The binder covers a surface formed mainly by a target helix bearing histidine, arginine, lysine and several small residues, with a strand and loop alongside. The target is a DUF3489 domain-containing protein from Hyphomicrobiales, and the binder is an 86-residue minibinder that meets it with helices 3 and 4. All structures and outcomes here are computational predictions, untested by experiment.

Target sequence: MPKFTRHQSKTKSLSRKSGGPSLTKTDGLLKLLARPGGATIDELAKAAGWQLHSVRGFLAGHVRKKLGLSLSSEKAPGSDRRYSIK

Starting binder sequence: SNNMSAAELDKLVKQVLEIIAAHPKKKGGSSFARRLKRLAEEAKKGGAIDAFMDLLEDIEDKFGDDPKLAPLIIQLFMVAYDLANQ

Folding the sequences together gives this model.
Amino acid sequence: MPKFTRHQSKTKSLSRKSGGPSLTKTDGLLKLLARPGGATIDELAKAAGWQLHSVRGFLAGHVRKKLGLSLSSEKAPGSDRRYSIK
Amino acid sequence: SNNMSAAELDKLVKQVLEIIAAHPKKKGGSSFARRLKRLAEEAKKGGAIDAFMDLLEDIEDKFGDDPKLAPLIIQLFMVAYDLANQ
């Protein structure tokens, strides 16, 4: 799962405690994967604010390895690959 | 230590190449092998990570009936993600 260390600061330490958004983004990505039709890498990256390779790392490291979920993908001719979980 | 991810990538890529070679009846194996070798070298330099990961997904589509492949693909995604963040 990709993590961003914000050097930005140090905003005054208390604000940093709201970092829990990374868990919220993980839940959001799992919901997109669970919907009918699943999601493309671009849709997942846009939803999380992540680079494309970070999304793929999340699918491999978090979804497939850590959670052990069955990740399916389908690529129709002329269409982007779509990913889904059961 | 600083090249731990690059060495791990080489080790895993070799195993994927062996799987490709073990299925000579599947057309396109030599093209997959050439592309994998080329993109693996770029990935070790931190470049072309998304193209490398795209190729891994195409390889899994073609050779995923070999049960040895899925664990290797998962590990390769994770190593490639680490290389992209170095």

What happens with Asp54Glu, in binder helix 3? The variant underperforms the starting design in silico. Asp54 forms a salt bridge with target Arg56, whereas the Glu54 binder cannot be placed reliably. The charge is unchanged, so the extra methylene probably puts the carboxylate out of position.

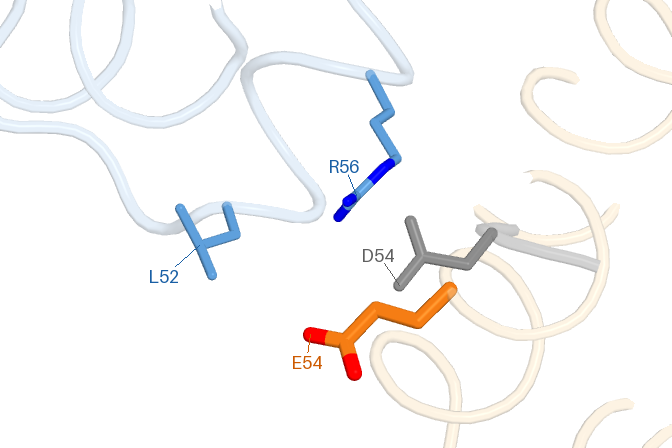
Asp54Glu beside target Leu52 and Arg56, with the old side chain gray, the new one orange and target residues blue. Each close-up shows one of several predicted models, with close polar atoms joined by dashes; the description keeps to bonds found in a majority of the models.

How does Asp50Ser + Glu60Val, both in helix 3, fare? It is predicted to impair binding. Asp50 hydrogen-bonds to the backbone of target His53, while Glu60 has no steady partner. The variant's docking is uncertain; serine may be too short for that bond, though either edit could be responsible.

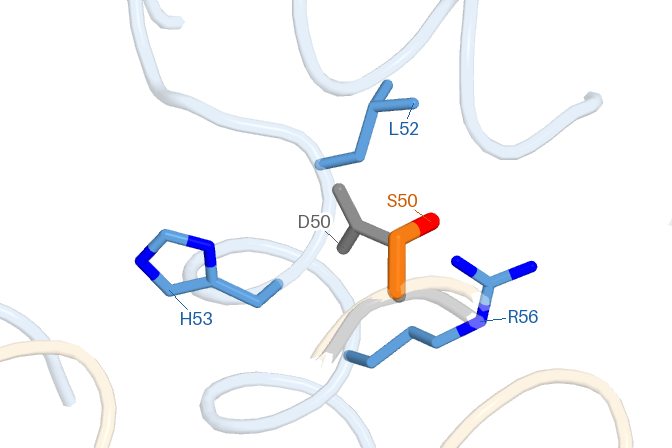
Asp50Ser, overlaid on the earlier pose, near target Leu52, His53 and Arg56.

What about Leu39Ile + Ile74Asp, in helices 2 and 4? The pair is predicted to be tolerated, but is not kept. Position 39 makes no regular target contact in either form. Asp74 lies against target Ala60 and Arg64, as isoleucine does, and adds a salt bridge to Arg64, which may offset the loss of hydrophobic surface.

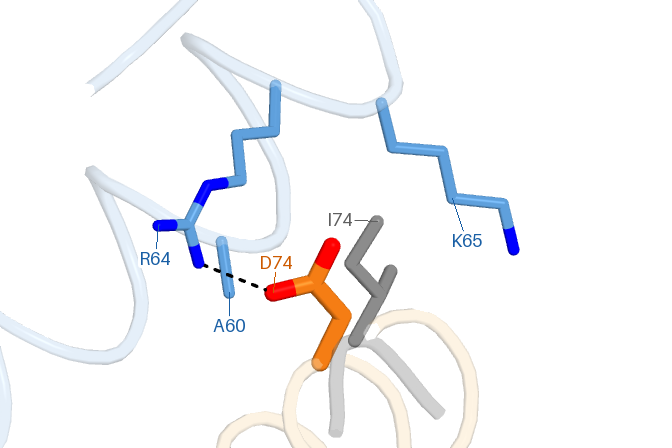
Ile74Asp with target Ala60, Arg64 and Lys65.

What does Ala84Leu do near the end of helix 4? It underperforms in silico. Ala84 only grazes target His53, and with leucine no dependable arrangement emerges, suggesting little room for a branched side chain.

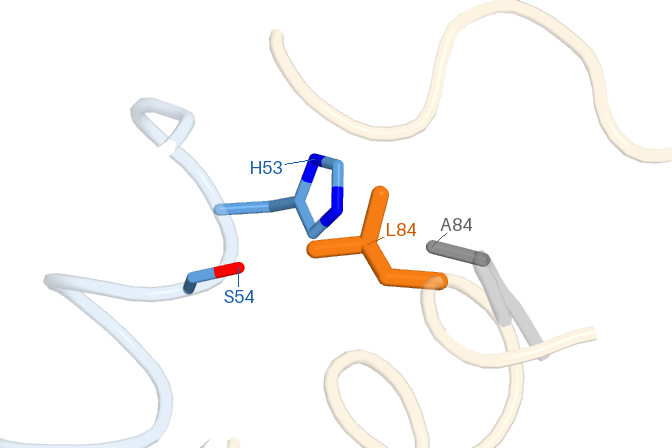
Ala84Leu, superposed on the earlier pose, beside target His53 and Ser54.

How does Asp61Glu + Asn85Asp, in helices 3 and 4, compare? It roughly matches the running best in silico and is not adopted. Glu61 preserves the salt bridge to target Arg81, so this site seems to accept either acid. Position 85 goes from no steady contact to brushing target His53, while binder Ile49 loses its packing there.

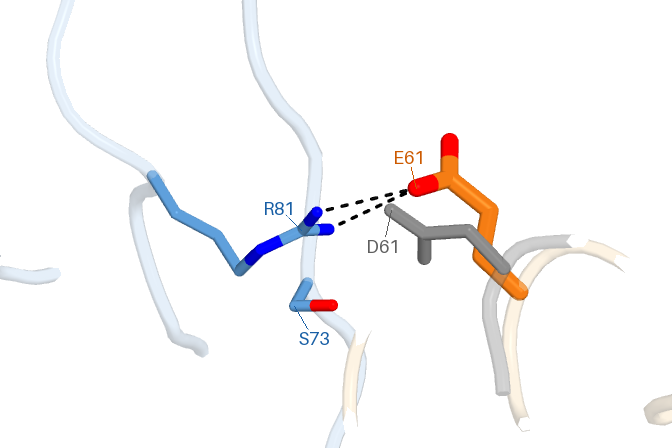
Asp61Glu with target Ser73 and Arg81.

What follows from Met53Tyr + Phe77Trp, one on each interface helix? The combination is predicted to be damaging. Binder Met53 rests against target His53 and Arg56, and binder Phe77 against the same arginine. The variant has no well-defined placement, perhaps because one or both bulkier rings crowd this shared patch.

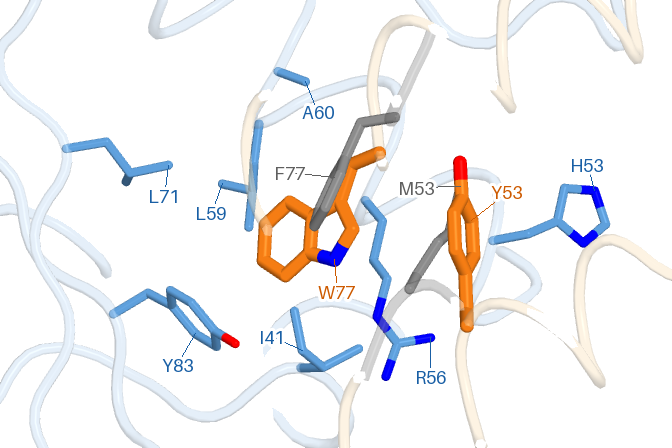
Met53Tyr + Phe77Trp among target residues including His53, Arg56, Ala60 and Tyr83.

What is the effect of His23Asn, in a binder loop? It outperforms the starting design in silico by a wide margin and becomes the running best. Neither residue touches the target consistently, so direct contacts do not explain the gain. Asparagine may suit the loop's backbone shape better.

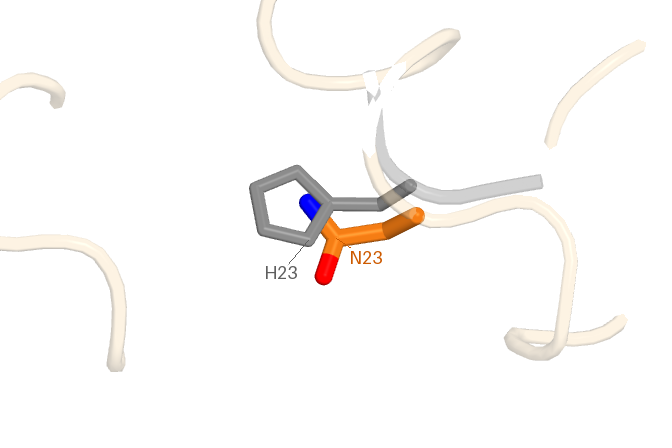
His23Asn, with no target residue near enough to draw.

With Asn23 in place, how does Asp54Glu behave? It is predicted to impair binding severely. Once more, a complex with a salt bridge to target Arg56 gives way to an uncertain one, supporting the inference that length matters here.

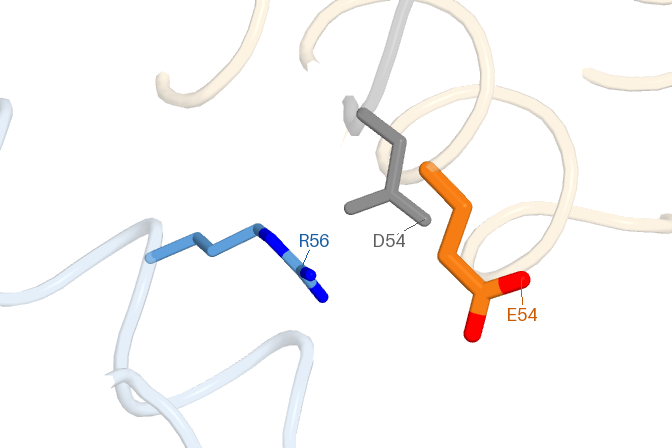
Asp54Glu next to target Arg56.

What comes of Asp50Tyr + Glu57Val, along helix 3? The variant falls far short, underperforming the running best in silico. Before the edits, Asp50 bonds to the target His53 backbone, and Glu57 forms salt bridges with target Arg56 and Arg81 and a hydrogen bond with target Tyr83. Afterward the docking is unresolved. Losing either carboxylate beside this basic surface could account for it.

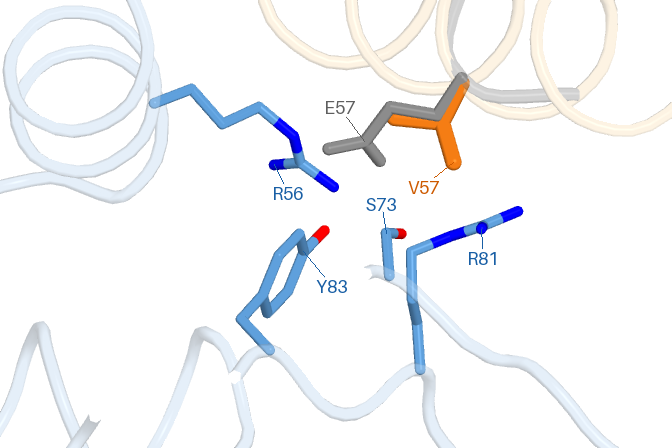
Glu57Val, laid onto the earlier pose, with target Arg56, Ser73, Arg81 and Tyr83.

Where does Asp58Ser, also in helix 3, leave the design? The edit is predicted to be highly damaging. Asp58 pairs with target Arg81, but serine finds no lasting partner. Binder Glu57 also loses its bridge to that arginine, and binder Glu60 switches to it from target Arg64. Binder Ile74 leaves target Lys65, while binder Asp61 gains contact with target Lys75. Asp58 thus appears to organize a wider network of charges.

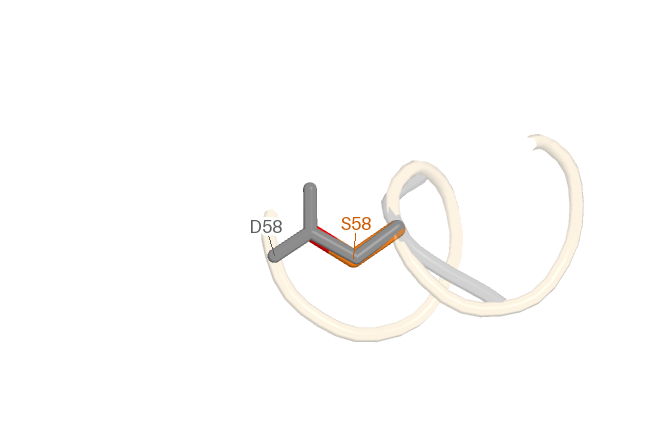
Asp58Ser, with the old binder laid onto the new pose and no target residue close enough to show.

How about Asp54Ser, one turn earlier? It underperforms badly in silico. Serine cannot form the salt bridge to target Arg56, and the binder's position becomes doubtful. Together with the glutamate variants, this suggests that position 54 needs both negative charge and short reach.

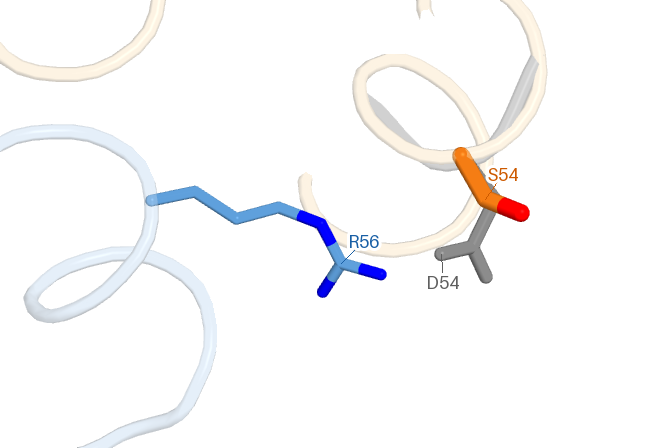
Asp54Ser, overlaid on the earlier pose, beside target Arg56.

What does Ser30Ala + Arg38Lys do in helix 2? It is predicted to be advantageous, and both edits join Asn23 in the running best. Neither position has a steady target contact before or after, leaving the gain unexplained by the interface. Alanine's helical preference may help, but the two edits are not tested separately.

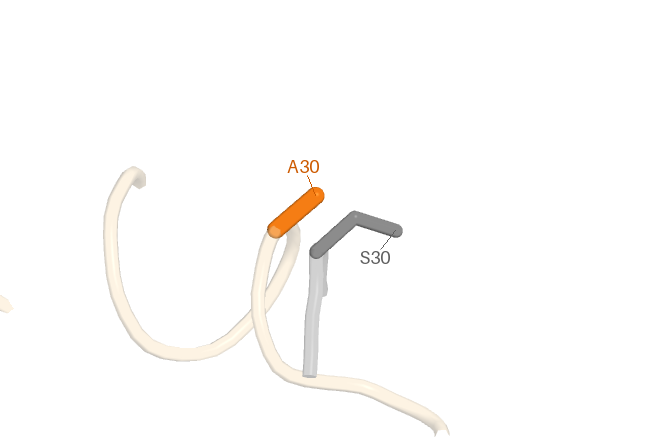
Ser30Ala, with no target residue within drawing range.

How does the design respond to Met78Asp, in helix 4? Binding is predicted to be impaired. Methionine covers target Gly61 and Lys65, and aspartate trades that packing for a salt bridge with target Lys3. Glycine leaves the helix backbone exposed, and a long nonpolar side chain probably fills that space better than a short acid.

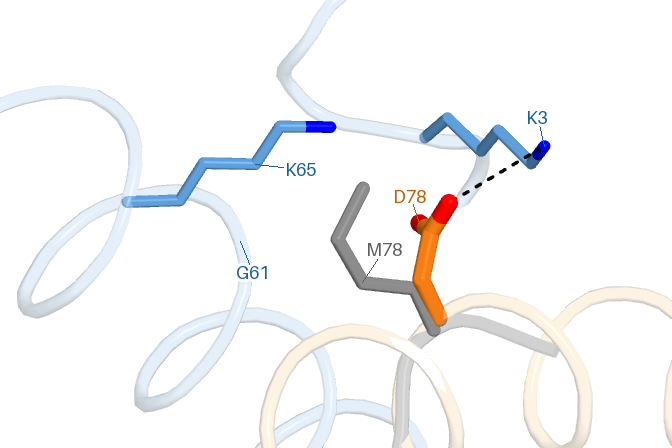
Met78Asp with target Lys3, Gly61 and Lys65.

What results from Ile49Ser + Ile74Leu, in helices 3 and 4? In silico, it greatly underperforms the running best. Ile49 leans on target His53, and Ile74 on target Ala60, Arg64 and Lys65; the variant yields no trustworthy complex. The earlier tolerance of Asp74 casts suspicion on Ser49, but leucine's different branching could also contribute.

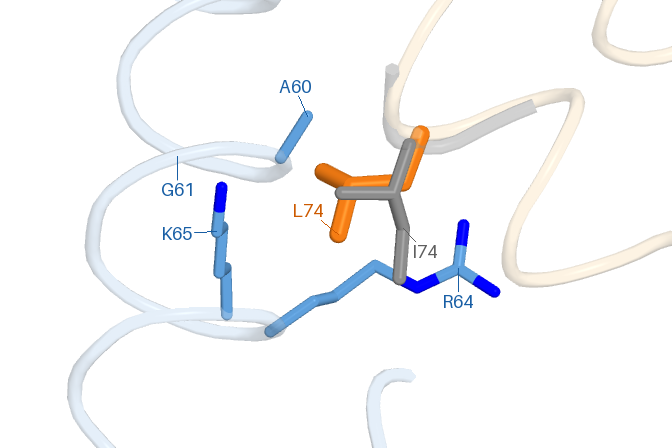
Ile74Leu, superposed on the earlier pose, near target Ala60, Gly61, Arg64 and Lys65.

And Pro24Leu + Glu57Phe, in a loop and helix 3? This pair is predicted to be very damaging. Pro24 has no regular target partner, whereas Glu57 engages target Arg56, Arg81 and Tyr83. The edited binder lacks a clear docking position. Phenylalanine's inability to replace those polar bonds is a likely cause, although removing proline may also loosen the loop.

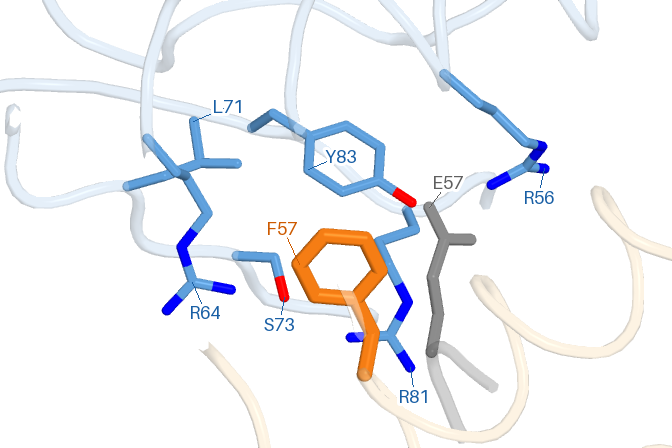
Glu57Phe amid target residues including Arg56, Arg81 and Tyr83.

What does Asp50Phe do on its own in helix 3? It is predicted to impair binding sharply. The phenyl ring cannot reproduce aspartate's hydrogen bond to the target His53 backbone, and the modelled complex becomes unreliable. The serine and tyrosine variants, though paired with other edits, also fit a preference for aspartate.

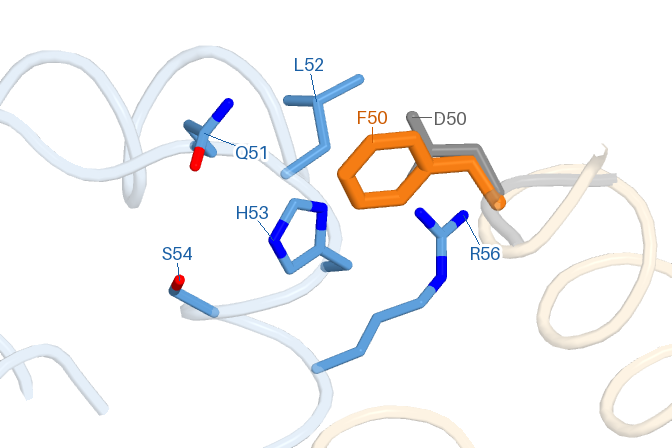
Asp50Phe, laid onto the earlier pose, near target residues including Leu52, His53 and Ser54.

How does Ala70Trp + Ile74Gln, both in helix 4, turn out? It underperforms the running best in silico. Ala70 only skims target Arg64, while Trp70 hydrogen-bonds to the target Leu71 backbone and lies across target Leu71, Ser72, Ser73 and Tyr83. Gln74 keeps target Ala60 and Arg64 but loses Lys65. The binder shifts, bringing its Met78 onto target Ala60 and its Tyr81 onto target Gly57. Meanwhile its Glu57 stops packing against target Arg56, and its Asp58 and Glu60 lose their bridges to target Arg81 and Arg64. The added packing apparently does not repay these losses.

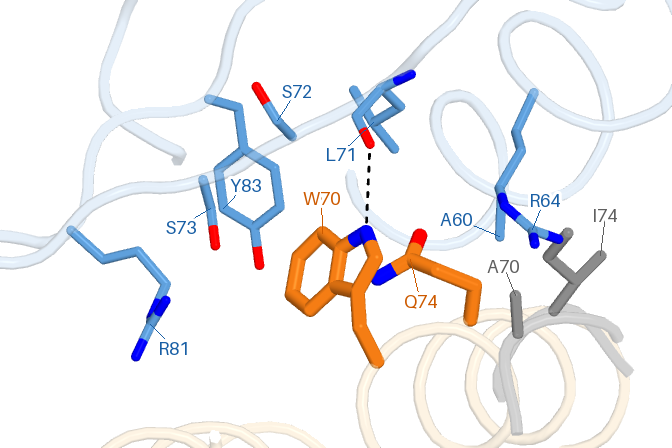
Ala70Trp + Ile74Gln with target residues including Ala60, Arg64, Leu71 and Tyr83.

The overall best design carries His23Asn + Ser30Ala + Arg38Lys and far outperforms the start in silico, although none of these positions steadily contacts the target.

Final binder sequence: SNNMSAAELDKLVKQVLEIIAANPKKKGGASFARRLKKLAEEAKKGGAIDAFMDLLEDIEDKFGDDPKLAPLIIQLFMVAYDLANQ

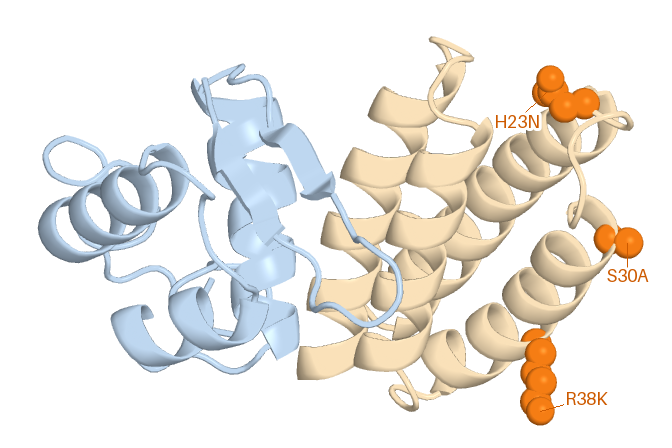
The final complex, with the target pale blue, the binder pale orange and side chains that differ from the start as orange spheres.

The predictions favor a binder with an acidic face on helix 3. Its Asp50 bonds to the target His53 backbone, its Asp54 pairs with target Arg56, and its Asp58 with target Arg81; single edits support aspartate at each. Binder Glu57 links both arginines and target Tyr83, binder Glu60 reaches target Arg64, and position 61 appears to accept either acid.

Beside these charges, the modelled interface relies on nonpolar and aromatic packing. Binder Ile49, Met53, Tyr81 and Ala84 surround target His53, while binder Ile74, Phe77 and Met78 cover the target helix from Arg56 to Lys65. An acid seems acceptable at binder position 74, next to target Arg64, but is disfavored at 78. The predictions argue against removing the key carboxylates, lengthening Asp54, or adding bulk at 84 or at 53 and 77 together. They favor preserving this interface while exploring the loop and helix away from it.